Engineer: The target is a DUF7480 domain-containing protein from Winslowiella.

Target sequence: MMKSSILLLLVFILAGCESADPRPKIFPANVFTLNDHVCVLVPAAEGEFLLSVEINGTGSEERLRKVFIHNKPIYLSSQRCVPLFGYQFESGRAYGVSVQAVTQENQQNNTAGRIYTVSFSLWKDQSNKLQVAIQ

Starting antibody Fv: VH: QVQLQQSGAEVKKPGSSVKVSCKASGGSFGLYVISWVRQAPGQGLEWMGGIVLVTKTPNYAQKFQGRVTITADESTSTAYMELSSLRSEDTAVYYCAQDDLRTDYFLYWGKGTLVTVSS VL: SYVLTQPPSASGTPGQRVAISCSGSNSDVDLDDVHWYQQLPGAAPKLLIYSNNKRPSGVPDRFSGSNSGTSASLAISRLQSEDEADYYCAALESKPDETVFGGGTKVTVL

The predicted pose of the binder on its target:
Amino acid sequence: MMKSSILLLLVFILAGCESADPRPKIFPANVFTLNDHVCVLVPAAEGEFLLSVEINGTGSEERLRKVFIHNKPIYLSSQRCVPLFGYQFESGRAYGVSVQAVTQENQQNNTAGRIYTVSFSLWKDQSNKLQVAIQ
Amino acid sequence: QVQLQQSGAEVKKPGSSVKVSCKASGGSFGLYVISWVRQAPGQGLEWMGGIVLVTKTPNYAQKFQGRVTITADESTSTAYMELSSLRSEDTAVYYCAQDDLRTDYFLYWGKGTLVTVSS
Amino acid sequence: SYVLTQPPSASGTPGQRVAISCSGSNSDVDLDDVHWYQQLPGAAPKLLIYSNNKRPSGVPDRFSGSNSGTSASLAISRLQSEDEADYYCAALESKPDETVFGGGTKVTVL
Repeated sequence: MMKSSILLLLVFILAGCESADPRPKIFPANVFTLNDHVCVLVPAAEGEFLLSVEINGTGSEERLRKVFIHNKPIYLSSQRCVPLFGYQFESGRAYGVSVQAVTQENQQNNTAGRIYTVSFSLWKDQSNKLQVAIQ
Repeated sequence: QVQLQQSGAEVKKPGSSVKVSCKASGGSFGLYVISWVRQAPGQGLEWMGGIVLVTKTPNYAQKFQGRVTITADESTSTAYMELSSLRSEDTAVYYCAQDDLRTDYFLYWGKGTLVTVSS
Repeated sequence: SYVLTQPPSASGTPGQRVAISCSGSNSDVDLDDVHWYQQLPGAAPKLLIYSNNKRPSGVPDRFSGSNSGTSASLAISRLQSEDEADYYCAALESKPDETVFGGGTKVTVL
């Protein structure tokens, strides 16, 4: 009697644990150097706009975390570098960049958007040109 | 100095296709995005689409989706625009123009390619 | 379906100031950066003003631009006969991601 009631309660608890708001899916971003500047490109879906940009470098004092709430949407484009808000990259370091994006539909339906990530290293070659390698 | 060299003028019949080339050369600045802009006689400028050369990722104006195909050959720094199912209204000068991935304006322009569609 | 509206023409005499407006079809939304192109008769367009108010090298300082939010303007001071041309504003529409040109303004020097 009591064992059957406990089993029934556990089934209800497990059924109630399902979420309609799954975690964001993670996608790769691309990184290039353009005239000695770092450019991050993401394969943005139509209507995706920026929720956050995070940049972390190994041994760097400077990190970036920008979150966009109540702002005019900054739409992402597969034809334009992701804005990095003046972050200063240094040769000889490894970096991680994380871009969180949503659509209006995601916000209306309370569904997860996307996270675009890339890890890379920077160095200067013998011609003093900035080079990048994805890790 | 970037220079954009376009292919020569073409005369086409309705229902056919045209493919225009745009080769980038020169300067200390590489090409990042090649866009196509057309201008019918006596009319304004109309953006058709563009392509990121290094990724070969095209973007098309909604008006031309399904009729235009933009491709690139990064080894020769050449972009191509193909417009299918030609009509008399497609008679225009077709320009290529270059911007970079960090901007949204066209600093360098080709001289244009006249495409005439006549029966 | 975003539209940039310009007057179809403008005119002035040499030495006068001519201004050309560029406004978006949705007055509830501020314009992004506006760029201006000059097209001389028979020539390709040439970048005249970028990012609302910046001049590329070689553009005379009598050309200036502004953006008040929902409207942008190109001004030509000390109008000269060689300024007779078509002028186009342009902006990026972020959804969908397309460049939009205004309809153009023919400037006539009387």

Analyst: All structures and outcomes here come from computational prediction, not measurement.

Engineer: Numbering each chain sequentially, what does VH N59->Y/D99->I do?

Analyst: Neither original residue has assignable contacts, since the starting design has no reliable pose. The pair is predicted to be harmful. The pose stays uncertain, leaving no structural explanation.

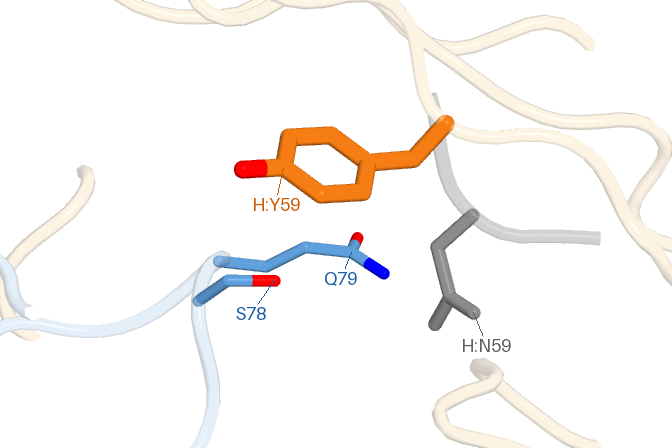
VH N59->Y near target S78 and Q79, with the old side chain gray, the new one orange and target residues blue. Here and below, any dashes link polar atoms that lie close in one sampled model; some don't hold up in repeat predictions, and the text doesn't count them.

Engineer: What about VH L101->D, in CDR-H3?

Analyst: The leucine's partners are equally uncertain. This substitution is computed to be unfavorable, and still no dependable pose emerges. The starting design remains the parent.

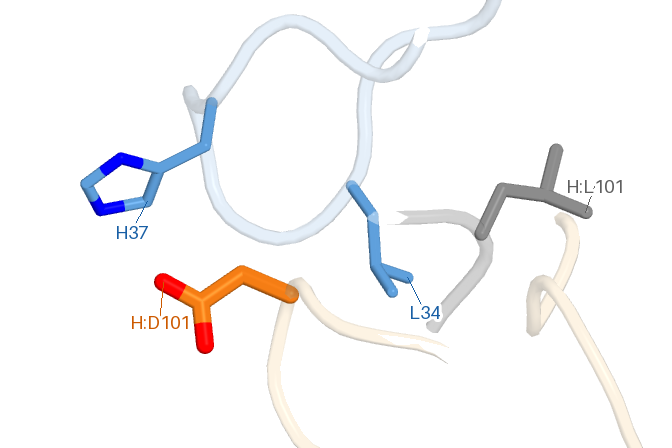
VH L101->D near target L34 and H37, with the old binder laid onto the new pose.

Engineer: And VH L53->I/R102->F, in CDR-H2 and CDR-H3?

Analyst: Again there are no trustworthy contacts beforehand. The pair is predicted to be very helpful and becomes the parent. VH F102 settles against target L34, H37, V38, C39 and C81, while VH I53 makes no consistent contact. That largely nonpolar patch plausibly suits a ring better than a charge, though the two substitutions aren't separated.

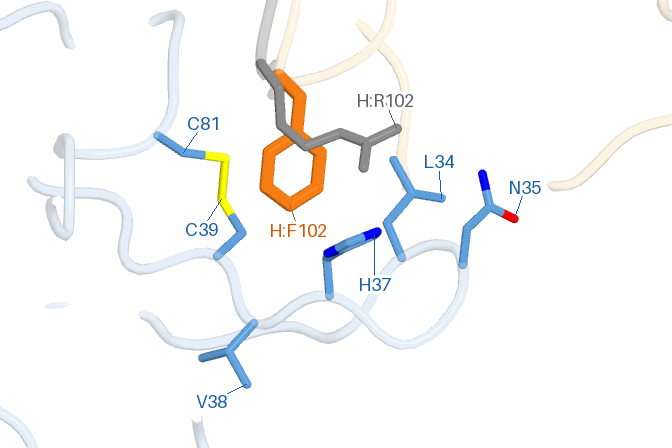
VH R102->F beside target L34, N35, H37, V38, C39 and C81.

Engineer: Suppose that phenylalanine changes alone, as VH F102->D?

Analyst: Replacing the ring on that patch is predicted to be harmful. Aspartate keeps only target L34 and C81, and contacts shift elsewhere. It is probably too short and polar to cover this surface.

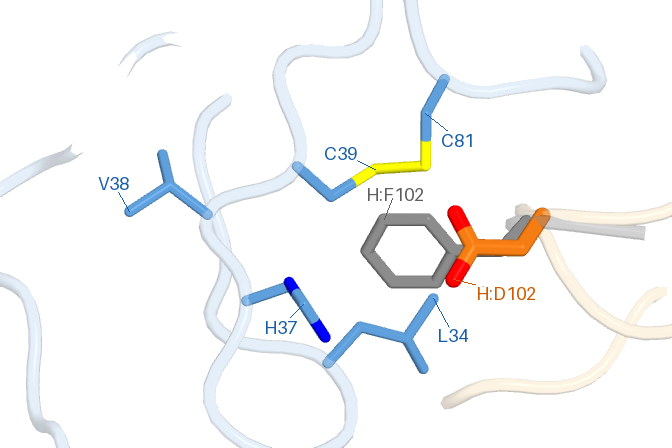
VH F102->D beside target L34, H37, V38, C39 and C81.

Engineer: How does VH L31->F/P58->I fare?

Analyst: VH L31 rests on target L34, and VH P58 grazes target Q79. The combination is computed to be strongly unfavorable. The phenylalanine adds target F32, but the isoleucine has no stable partner. VH T57 loses its backbone hydrogen bond to target Q79, and VL D97 its salt bridge to target R80. Extra nonpolar contact apparently cannot offset those losses.

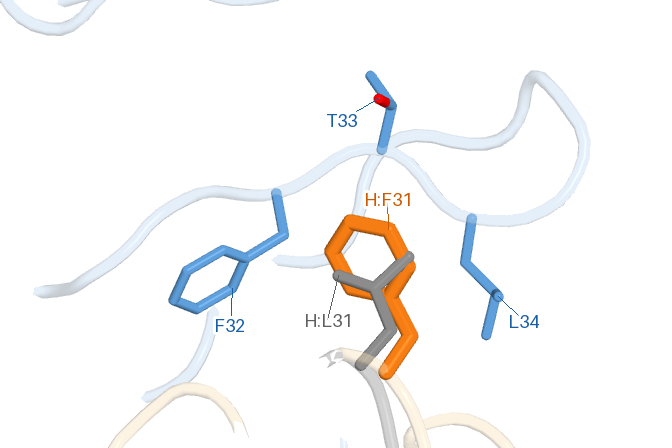
VH L31->F beside target F32, T33 and L34.

Engineer: What happens with VL P96->L, in CDR-L3?

Analyst: The proline only brushes target E46. Leucine is predicted to be very helpful and is carried forward. It makes the same faint contact, so contacts don't explain the gain. Removing proline may let the loop sit better.

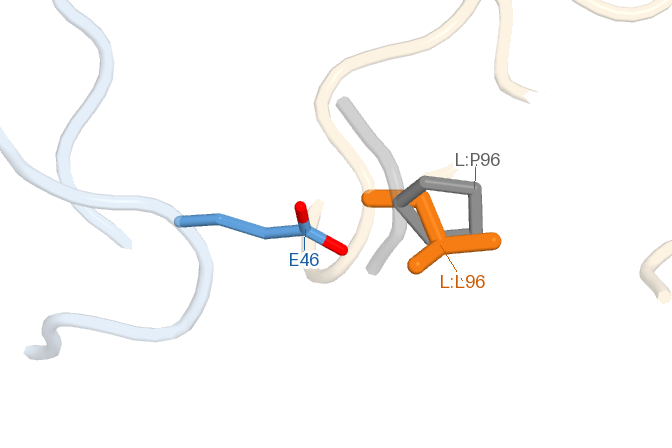
VL P96->L near target E46.

Engineer: Next is VH N59->L.

Analyst: The asparagine lies against target Q79. This substitution is computed to be unfavorable. Leucine still meets that glutamine, but VH L31 loses target F32, despite new contacts elsewhere. A polar neighbor may suit the glutamine better.

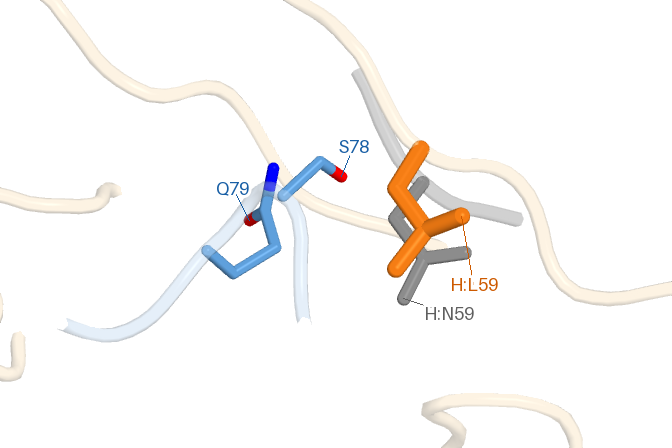
VH N59->L beside target S78 and Q79.

Engineer: What of VH D104->E/VL D97->P?

Analyst: VH D104 skims target R80, while VL D97 forms a salt bridge with it and hydrogen-bonds to target S77. The prediction is that this pair is very harmful. The glutamate still only skims the arginine. Proline touches the serine but makes neither bond, and VH T57 loses its bond to target Q79. Losing the VL carboxylate is the likelier cause, though it isn't isolated.

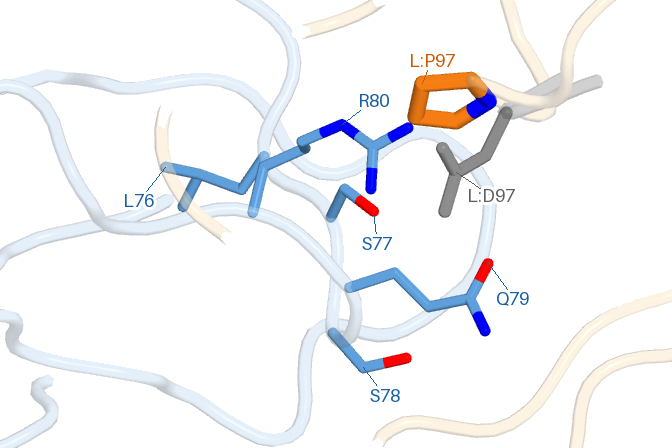
VL D97->P beside target L76, S77, S78, Q79 and R80.

Engineer: And VH L31->K/G50->Y?

Analyst: In this parent, VH L31 sits on target F32 and L34, and VH G50 lightly touches target Q79. The round is computed to be unfavorable. The pose changes, leaving the lysine without a regular partner and the tyrosine grazing target R80. Either charge on a nonpolar surface or bulk replacing glycine could be responsible.

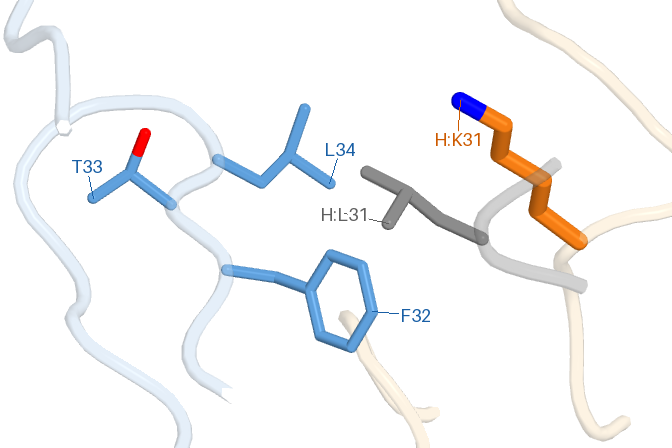
VH L31->K near target F32, T33 and L34.

Engineer: How about VH V52->S/P58->N, both in CDR-H2?

Analyst: The valine presses on target Q79, and the proline just reaches it. Together they are predicted to be strongly harmful. Both replacements keep those contacts, but VH N59 loses the glutamine. Perhaps the loop holds its shape less well, as it may have when this proline became isoleucine.

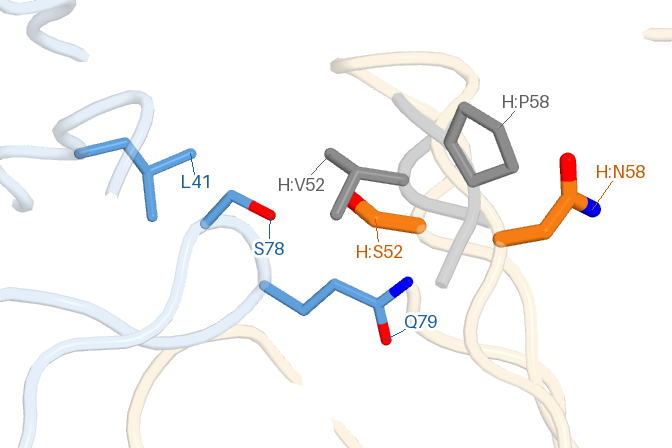
VH V52->S/P58->N near target L41, S78 and Q79.

Engineer: What does VH D99->R/VL E93->D bring?

Analyst: Neither acidic residue has a lasting target contact. The pair is computed to be favorable and becomes the parent. VH R99 hydrogen-bonds to the backbone of target Q79 and lies against target R80, while VL D93 stays unengaged. The arginine's reach may outweigh the repulsion between like charges, although the credit could be shared.

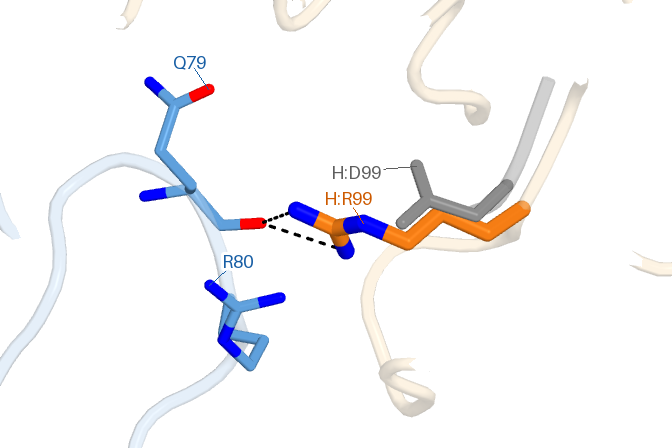
VH D99->R beside target Q79 and R80.

Engineer: Then VH F102->M/VL V29->D?

Analyst: The phenylalanine covers the patch around target L34 and C39, and the valine grazes target K72. This round is predicted to be harmless, with no clear gain, so the parent stays. Methionine keeps the patch except target V38, and the aspartate finds no stable partner. Nonpolar bulk seems to matter more than aromaticity at VH 102.

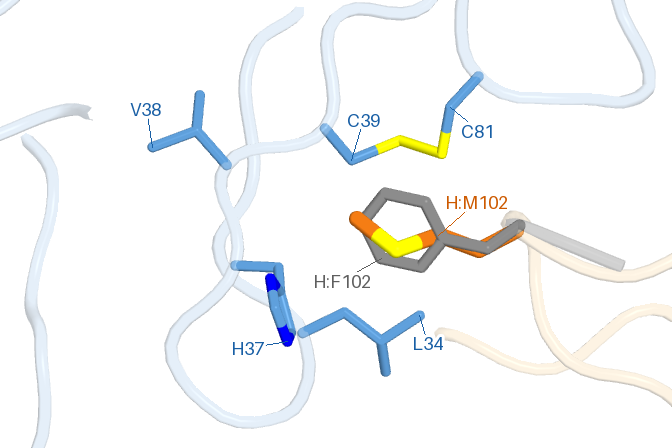
VH F102->M beside target L34, H37, V38, C39 and C81.

Engineer: What about VH D104->G alone?

Analyst: The aspartate has only a glancing contact with target R80. Removing its side chain is predicted to be harmful. Glycine makes no consistent contact, and CDR-H3 shifts: VH D100 loses target L34, and VH L101 trades target C39 for L34. Glycine may loosen the loop.

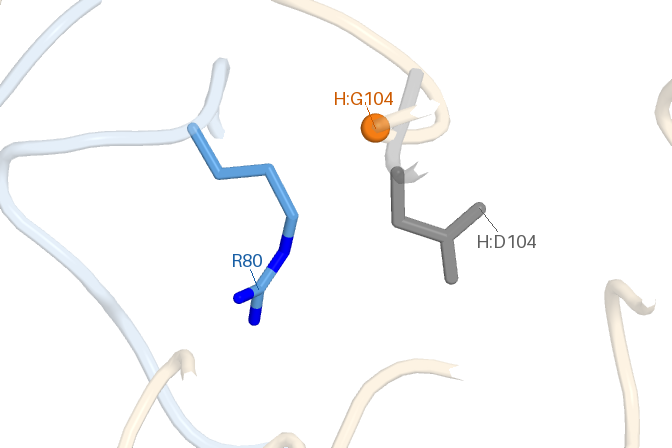
VH D104->G near target R80.

Engineer: And VH V33->F/VL S94->T?

Analyst: The valine just touches target Q79, and the serine target Y75. The combination is computed to be unfavorable. Both replacements meet their partners more fully, and VL D32 gains a salt bridge to target K72, so the contacts don't account for the decline.

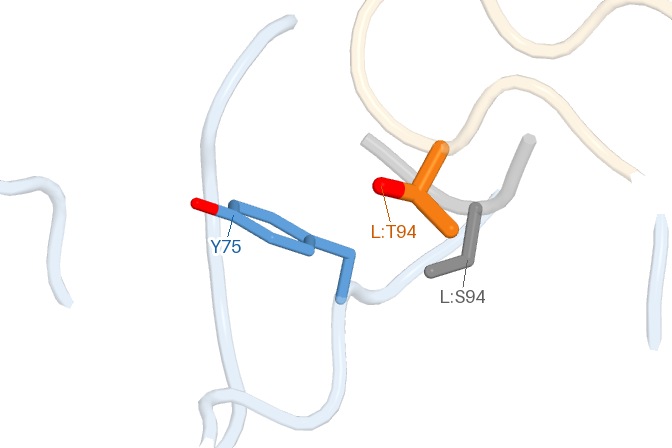
VL S94->T beside target Y75.

Engineer: How does VH D104->T/VL S94->E compare?

Analyst: The original residues brush target R80 and Y75, respectively. The pair is computed to be neutral and isn't kept. Threonine still brushes the arginine, glutamate lies against the tyrosine, and the VL D32 salt bridge to target K72 appears again. VH 104 may need a side chain more than a charge, unless the glutamate masks a loss.

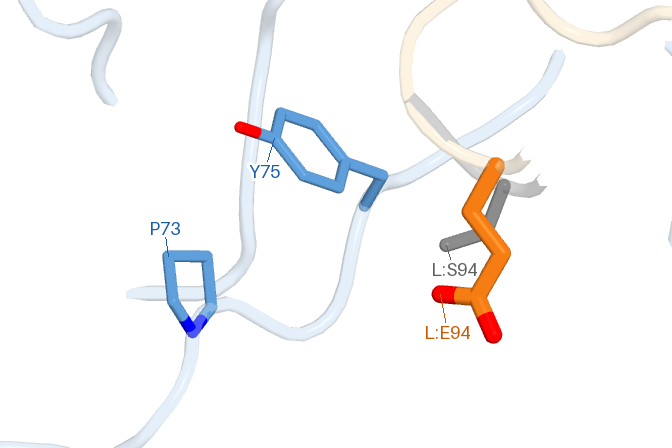
VL S94->E near target P73 and Y75.

Engineer: Which design comes out best overall?

Analyst: The one carrying VH L53->I/D99->R/R102->F and VL E93->D/P96->L. It is predicted to be far better than the start, with a confidently modelled interface.

Final sequences: VH: QVQLQQSGAEVKKPGSSVKVSCKASGGSFGLYVISWVRQAPGQGLEWMGGIVIVTKTPNYAQKFQGRVTITADESTSTAYMELSSLRSEDTAVYYCAQRDLFTDYFLYWGKGTLVTVSS VL: SYVLTQPPSASGTPGQRVAISCSGSNSDVDLDDVHWYQQLPGAAPKLLIYSNNKRPSGVPDRFSGSNSGTSASLAISRLQSEDEADYYCAALDSKLDETVFGGGTKVTVL

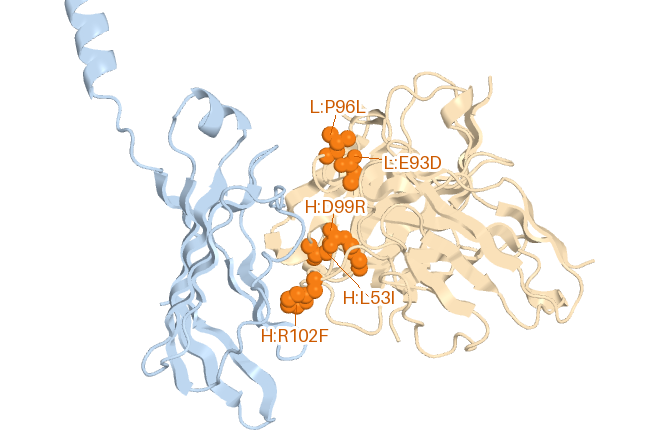
The final complex, with the target pale blue, the binder pale orange and side chains that differ from the start as orange spheres.

Engineer: So what does this target want from a binder?

Analyst: The predictions favor nonpolar cover for its strand surface. That means phenylalanine, or possibly methionine, at VH 102 over target L34, H37, C39 and C81, supported by VH L101 on target C39 and L41, and VH L31 on target F32 and L34.

On the neighboring target loop, they favor polar partners: VH T57, N59 and R99 around Q79, and an aspartate at VL 97 for S77 and R80. They also prefer leucine to proline at VL 96.

They argue against charge at VH 102, leucine at VH 59 and glycine at VH 104. Replacing VH P58 or VL D97 also looks risky, though both change only in pairs. Added contacts alone are no guarantee of better predicted binding.